A lone tryptophan sits on a strand of the target, the C-terminal domain-containing protein of the transcription elongation factor GreA/GreB family from Burkholderiaceae. It belongs to the site addressed here by a helical minibinder of 67 residues.

Target sequence: MRKTIFLTRAHVERLNSLVVDQALPTHKRQSLREIIDQAIVCTHTSLPAKAITLHTPFLCIEAQHREHLLWRIVYPEDADYRQGKLSILSPAGMALFGLHEGQHVRVAVPESLNFLEITVEEVLEPERIH

Starting binder: GFEREARRLTAEMERAETEAELTAIYEAALPLAARARRRRRFVPPRVRRQISRLVRALEIRLIFRND

All structures and binding effects here are computed, and none is measured in an experiment. Each design is built on and compared with the template, the best binder so far. Substitutions are always in the binder, and the residues they contact belong to the target.

## Design 1: L30F+R56K

Binder L30, in helix 2, grazes target N114. R56, in helix 3, rests against H65 and forms a salt bridge with E67. Does L30F+R56K make the binder less effective?

Prediction: No, it is expected to bind about equally well, and the template stays.

F30 remains peripheral. K56 gives up the salt bridge but lies against target E62, H65 and L116 and hydrogen-bonds to Q64, possibly an even trade.

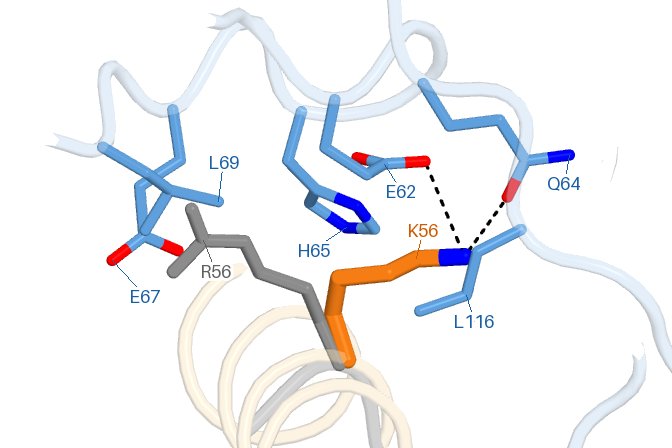
R56K, with the old side chain in gray, the new one in orange, and target residues including E62, Q64, H65 and E67 in blue. Here and below, any dashes link polar atoms that lie close in one sampled model; the text counts only contacts that most of the models share.

## Design 2: R56K+F64W

Binder R56 pairs with target E67, while F64, at the end of helix 3, nestles among W71 (the lone tryptophan), Y81, G84 and L86. Does R56K+F64W improve complementarity at the interface?

Prediction: No, modelled binding is essentially unchanged, so neither substitution is kept.

K56 touches target E62 and H65. W64 retains the phenylalanine's partners and adds K85, suggesting room for a larger ring but little reward for it.

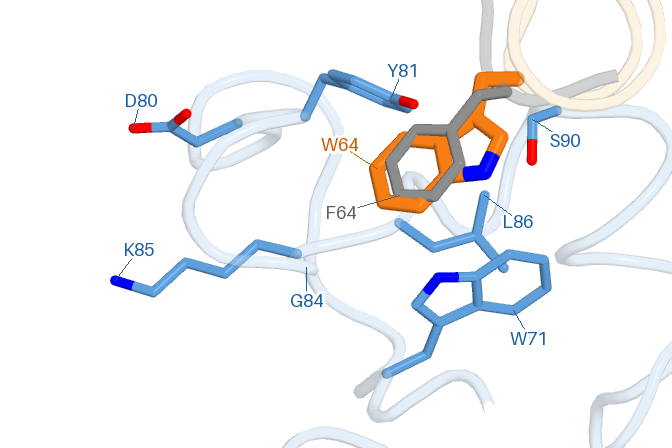
F64W beside target W71, Y81, K85 and L86.

## Design 3: E59D+R61E

In helix 3, binder E59 lies against target V109 and L116 and hydrogen-bonds to N114, while R61 leans on Y81. Is E59D+R61E likely to hurt the interaction?

Prediction: Yes, it likely does, and the pair is dropped.

No reliable bound arrangement emerges. Aspartate may be too short at position 59, or the charge reversal at 61 may be costly, but their effects cannot be separated.

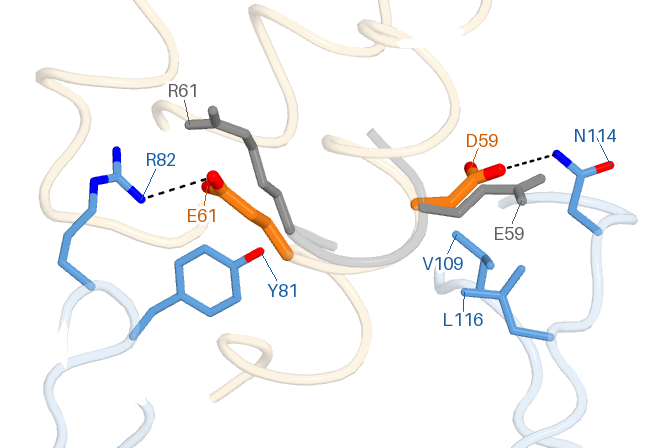
E59D+R61E with target Y81, R82, V109, N114 and L116.

## Design 4: I63W

Binder I63 fits among target A92, V107, V109 and L116, and its backbone hydrogen-bonds to that of A92. Does I63W render the binder less effective?

Prediction: Yes, computed binding is far weaker. Isoleucine stays.

The binder can no longer be placed with confidence. The bulky indole probably overfills this hydrophobic pocket, which could also pull the bonded backbones apart.

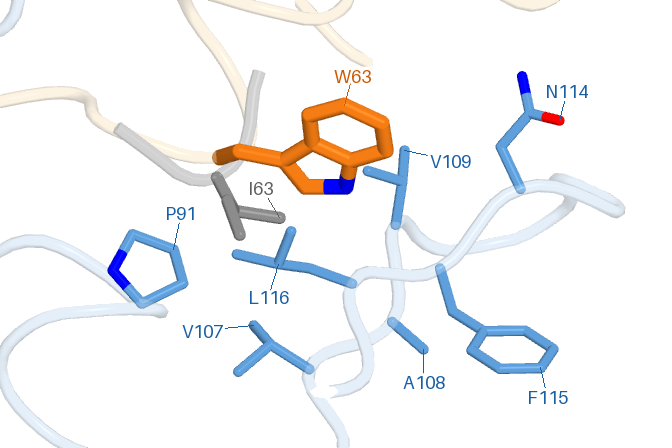
I63W near target P91, V107, V109 and L116.

## Design 5: N66W

In the binder's closing loop, N66 touches and hydrogen-bonds to target S87. Does N66W give a better fit to the target?

Prediction: No, predicted binding worsens, and the template is retained.

The modelled complex is too uncertain to assign new contacts. Tryptophan plausibly sacrifices the hydrogen bond while crowding a spot suited to a small polar group.

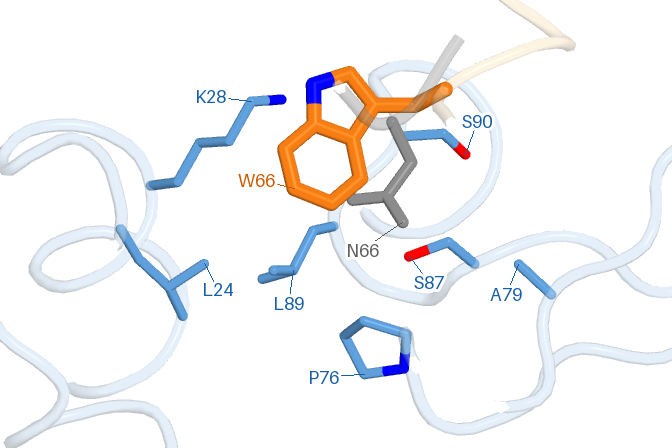
N66W with target K28, S87, L89 and S90.

## Design 6: F64Y

The ring of binder F64 meets target W71, Y81, G84 and L86. Would adding a hydroxyl through F64Y harm the interaction?

Prediction: No, the interaction probably stays the same, as does the template.

Y64 hydrogen-bonds to the target backbone at D80, Y81 and K85 but leaves W71. The new bonds may only repay that loss and the cost of stripping water from the hydroxyl.

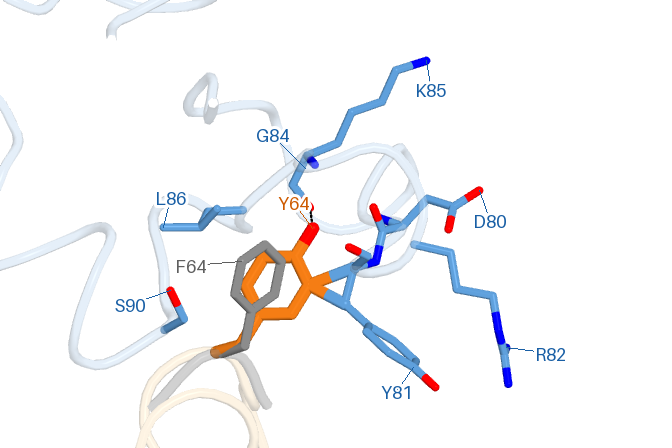
F64Y alongside target D80, Y81, K85 and L86.

## Design 7: N66D

Binder N66 sits against target S87 and shares a hydrogen bond with it. Does N66D, similar in size but negatively charged, make the binder less effective?

Prediction: No, it is expected to bind more effectively. This design becomes the template.

D66 keeps the S87 bond, reaches target L89 and S90, and gains a backbone hydrogen bond with K28. The nearby lysine probably favors a carboxylate. The gain comes even though binder Y26 loses target S112, and binder E59 its bond to N114.

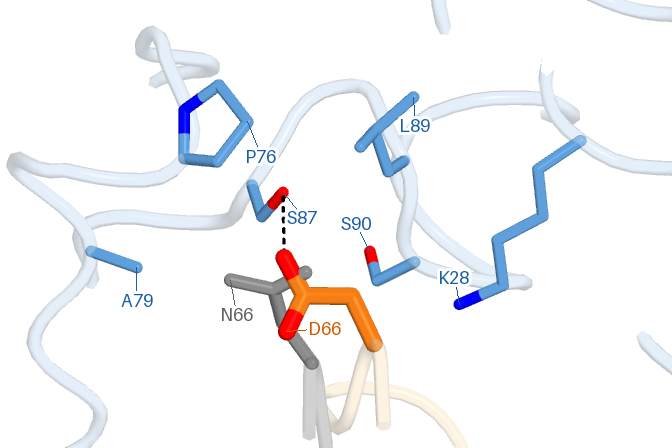
N66D among target K28, S87, L89 and S90.

## Design 8: R61Q

Binder R61 rests on target Y81, close to the like charge of R82. Does the neutral replacement R61Q improve complementarity?

Prediction: No, computed binding hardly changes, and arginine stays.

Q61 still touches Y81, and binder E59 regains its bond to target N114. The repulsion may have been mild to begin with, perhaps screened by water.

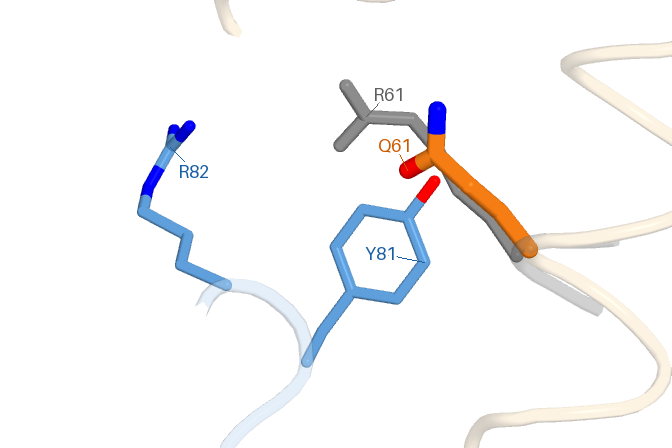
R61Q next to target Y81 and R82.

## Design 9: R65M

Binder R65, in the closing loop, only brushes target K28, S90 and P91. Is R65M likely to hurt the interaction?

Prediction: No, it should stay about the same. The substitution is not kept.

Methionine skims the same residues, so this side chain seems to contribute little in the present template.

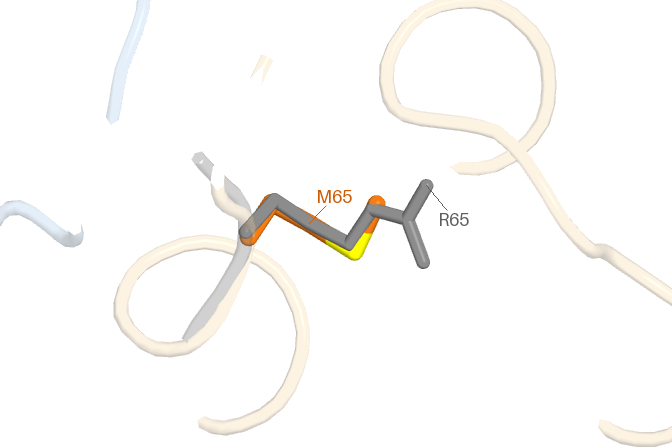
R65M, with no target residue near enough to be drawn.

## Design 10: R61P

Binder R61 reaches from helix 3 to target Y81, near R82. Does R61P leave the binder less effective?

Prediction: Yes, modelled binding is weaker, and the template stands.

P61 still touches Y81, but hydrogen bonds vanish between binder I63 and target A92, and between binder S52 and target H65. Since glutamine is tolerated here, the likely cause is proline distorting the helix, as it lacks a backbone amide hydrogen.

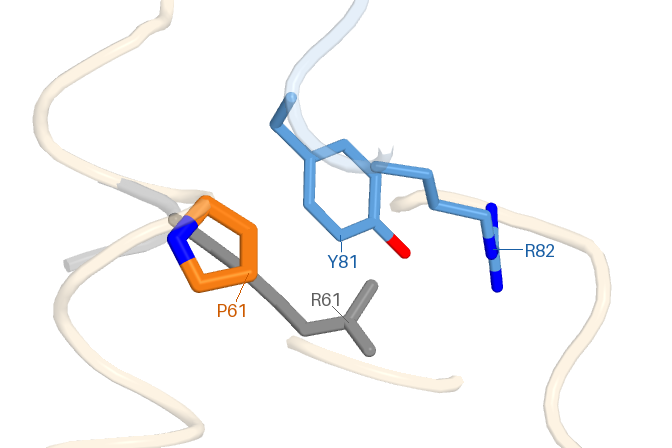
R61P beside target Y81 and R82.

## Design 11: L30H+E59H

Binder L30 scarcely reaches target N114, while E59 lies across V109 and L116. Does L30H+E59H improve the fit?

Prediction: No, binding is expected to worsen, so both are discarded.

H30 makes no lasting contact, and H59 touches target V109, N114 and L116. Binder Y26 loses V109, and hydrogen bonds to target H65 and K28 disappear. The ring at 59 may displace its neighbors, though H30 could also contribute.

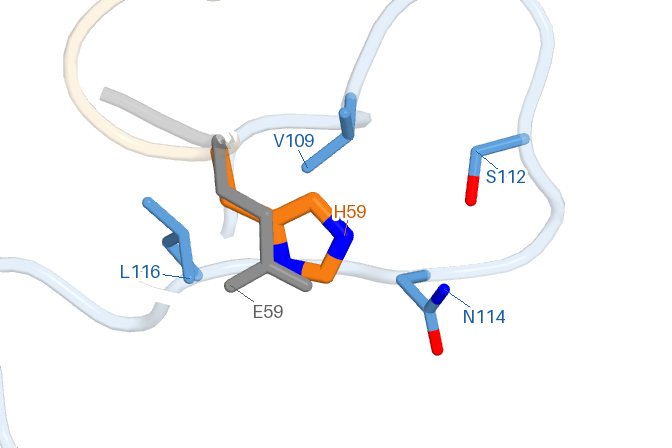
E59H with target V109, S112, N114 and L116.

## Design 12: R56V

Binder R56 now touches target E62, H65 and L116, forming a salt bridge with E62 and hydrogen bonds with Q64 and H65. Would R56V damage the interaction?

Prediction: No, it should actually help greatly. R56V joins N66D in the template.

V56 sits against target E62 and H65. Binder S52 gains a hydrogen bond to Q64, and binder Y26 recovers S112. With lysine making little difference in earlier pairs, a compact, uncharged side chain may let the helix settle better than a long, flexible one that is costly to immobilize.

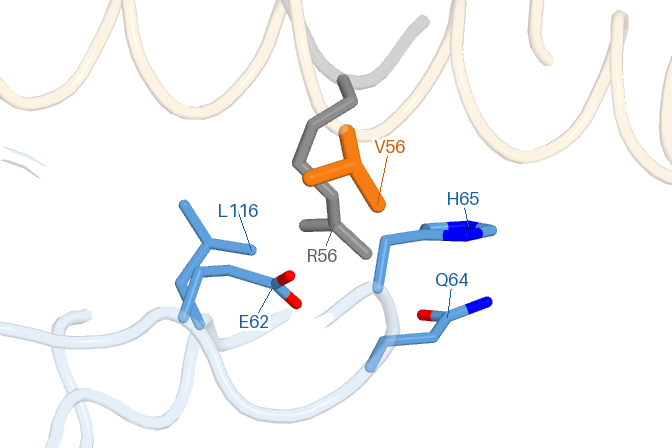
R56V against target E62, Q64, H65 and L116.

## Design 13: F64N+D66P

Binder F64 contacts target W71, D80, Y81 and G84 through L86. D66 bonds to K28 and S87 and touches L89 and S90. Does F64N+D66P make the binder less effective?

Prediction: Yes, predicted binding weakens, and neither is carried forward.

N64 retains only W71 and L86, while P66 loses the hydrogen bonds and hardly meets the target. Losing the aspartate is a plausible cause, but the polar amide at 64 may share the blame.

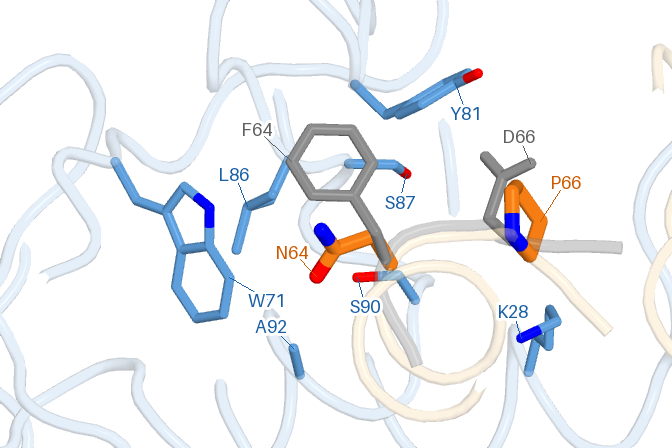
F64N+D66P with target K28, W71, L86 and S87.

## Design 14: I63Y

Binder I63 occupies the pocket formed by target A92, V107, V109 and L116, bonded backbone to backbone with A92. Does I63Y improve complementarity?

Prediction: No, computed binding becomes far worse. Isoleucine remains.

As with tryptophan, no dependable placement is found. Together, these results suggest a pocket too tight for large aromatic rings.

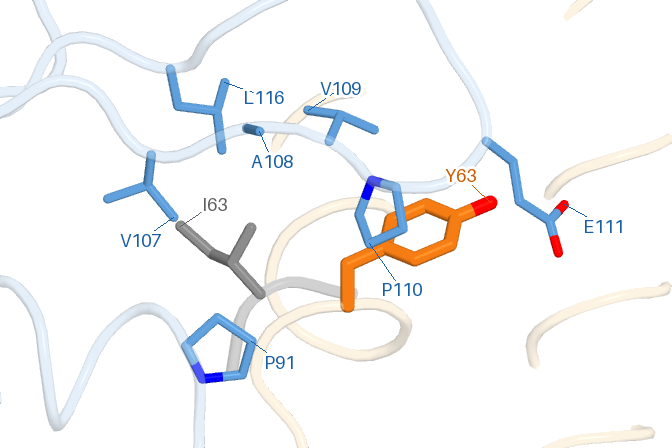
I63Y near target P91, V107, V109 and L116.

## Design 15: F64E

Binder F64 lies among target W71, Y81, L86 and their neighbors, including D80. Is F64E likely to hurt the interaction?

Prediction: Yes, it is expected to suffer, and the template holds.

The binder shifts. E64 touches target L86 and hydrogen-bonds to S90 and the backbone of S87, but leaves W71. A charge is probably costly to bury on this partly hydrophobic surface.

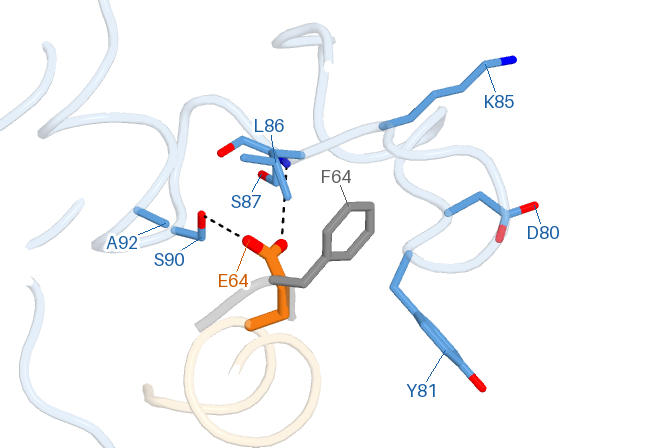
F64E with target Y81, L86, S87 and S90.

## Design 16: L62V

Binder L62, in helix 3, presses against target V109 and P110. Does L62V render the binder less effective?

Prediction: Yes, it is less effective in the model, so leucine stays.

V62 has the same partners, so the contacts do not explain the loss. Valine's shorter reach or weaker preference for helices may matter here.

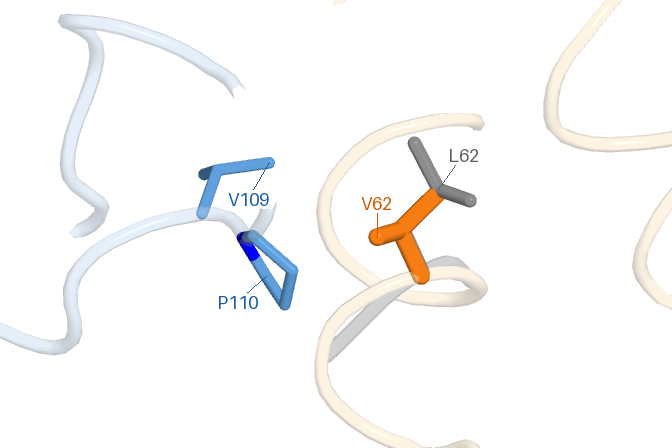
L62V beside target V109 and P110.

## Design 17: R7E+F64T

Binder R7, in helix 1, has no stable contact with the target, while F64 spans W71, D80, Y81 and G84 through L86. Does R7E+F64T improve the fit at the interface?

Prediction: Yes, modelled binding improves, and both substitutions enter the template.

E7 also stays off the interface. T64 keeps target W71 and L86, and binder V56 gains Q64, although hydrogen bonds to S112 and N114 are lost. Threonine's methyl group may supply enough nonpolar contact, or E7 may act through overall charge; neither is tested alone.

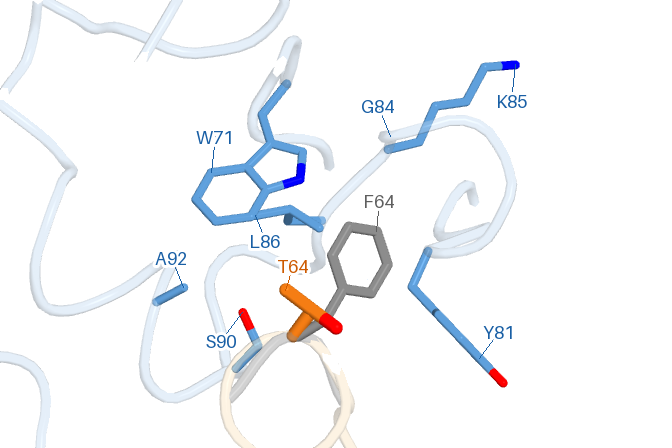
F64T with target W71, Y81 and L86.

## Design 18: R38A

Binder R38, in helix 2, makes no persistent contact with the target. Would R38A harm the interaction?

Prediction: No, it is expected to stay about the same. The template is unchanged.

A38 is likewise out of reach, consistent with a position that matters little. Binder I63 picks up target P91 without evident benefit.

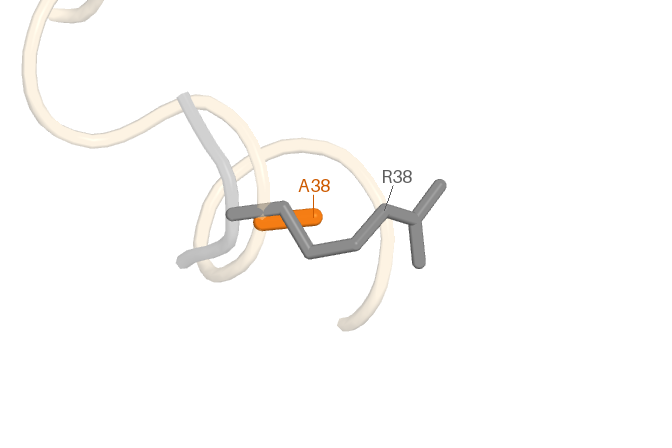
R38A, with no target residue close enough to appear.

## Design 19: E59L+D66V

Binder E59 rests on target V109 and L116. D66 forms a salt bridge with K28, hydrogen-bonds to S87 and touches L89 and S90. Does E59L+D66V make the binder less effective?

Prediction: Yes, computed binding is far weaker, and the pair is dropped.

L59 keeps the same partners, but binder Y26 loses target V109. V66 retains L89 and S90 while forfeiting K28 and S87. Those lost polar links are a likely cause, though E59L may add to the damage.

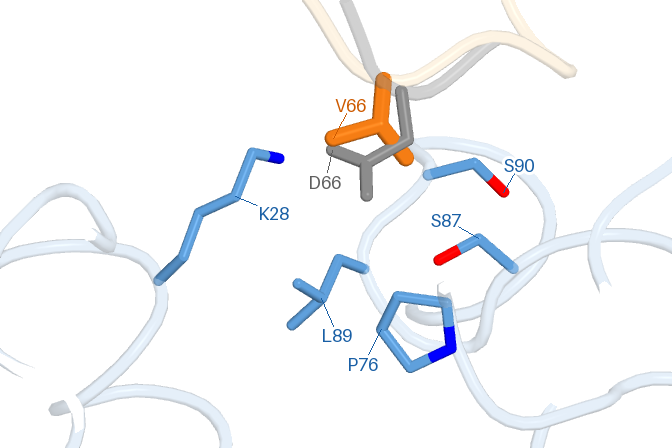
D66V among target K28, S87, L89 and S90.

## What the target wants

The best binder overall is design 17, carrying R7E+R56V+F64T+N66D. It is predicted to bind far better than the starting binder, and its interface is modelled with confidence.

Final binder: GFEREAERLTAEMERAETEAELTAIYEAALPLAARARRRRRFVPPRVRRQISRLVVALEIRLITRDD

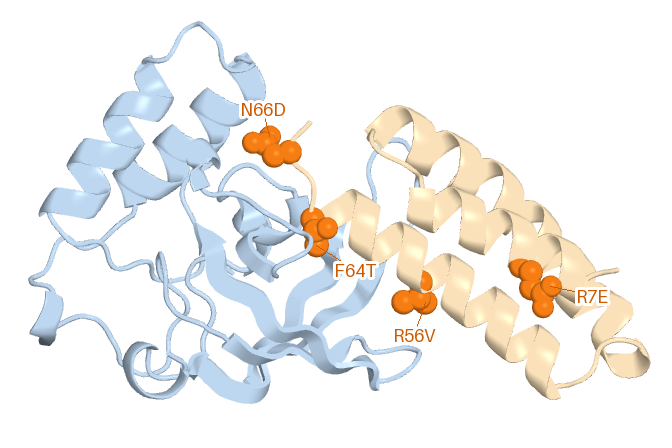
The final complex, with the target in pale blue, the binder in pale orange, and side chains that differ from the start as orange spheres.

The predictions favor an interface carried by binder helix 3 and the loop after it. At its center, I63 fits against target A92, V107 and V109 and holds a backbone bond to A92, while binder L62 covers V109 and P110. Both fare best as they are. Binder Y26 and E59 also meet V109; keeping glutamate at 59 is prudent, although its replacements appear only in pairs.

On the flanks, the clearest predicted gains come from a compact valine at 56, facing target E62, Q64 and H65, and an aspartate at 66, pairing with K28 and S87. Binder position 64 accepts aromatic rings or, alongside R7E, threonine against target W71 and L86. Extra hydrogen bonds or a broader contact there do not guarantee a gain.

The predictions argue against large aromatics at 63, shortening 62 to valine, proline at 61 within the helix, a negative charge at 64, and bulky or nonpolar side chains at 66.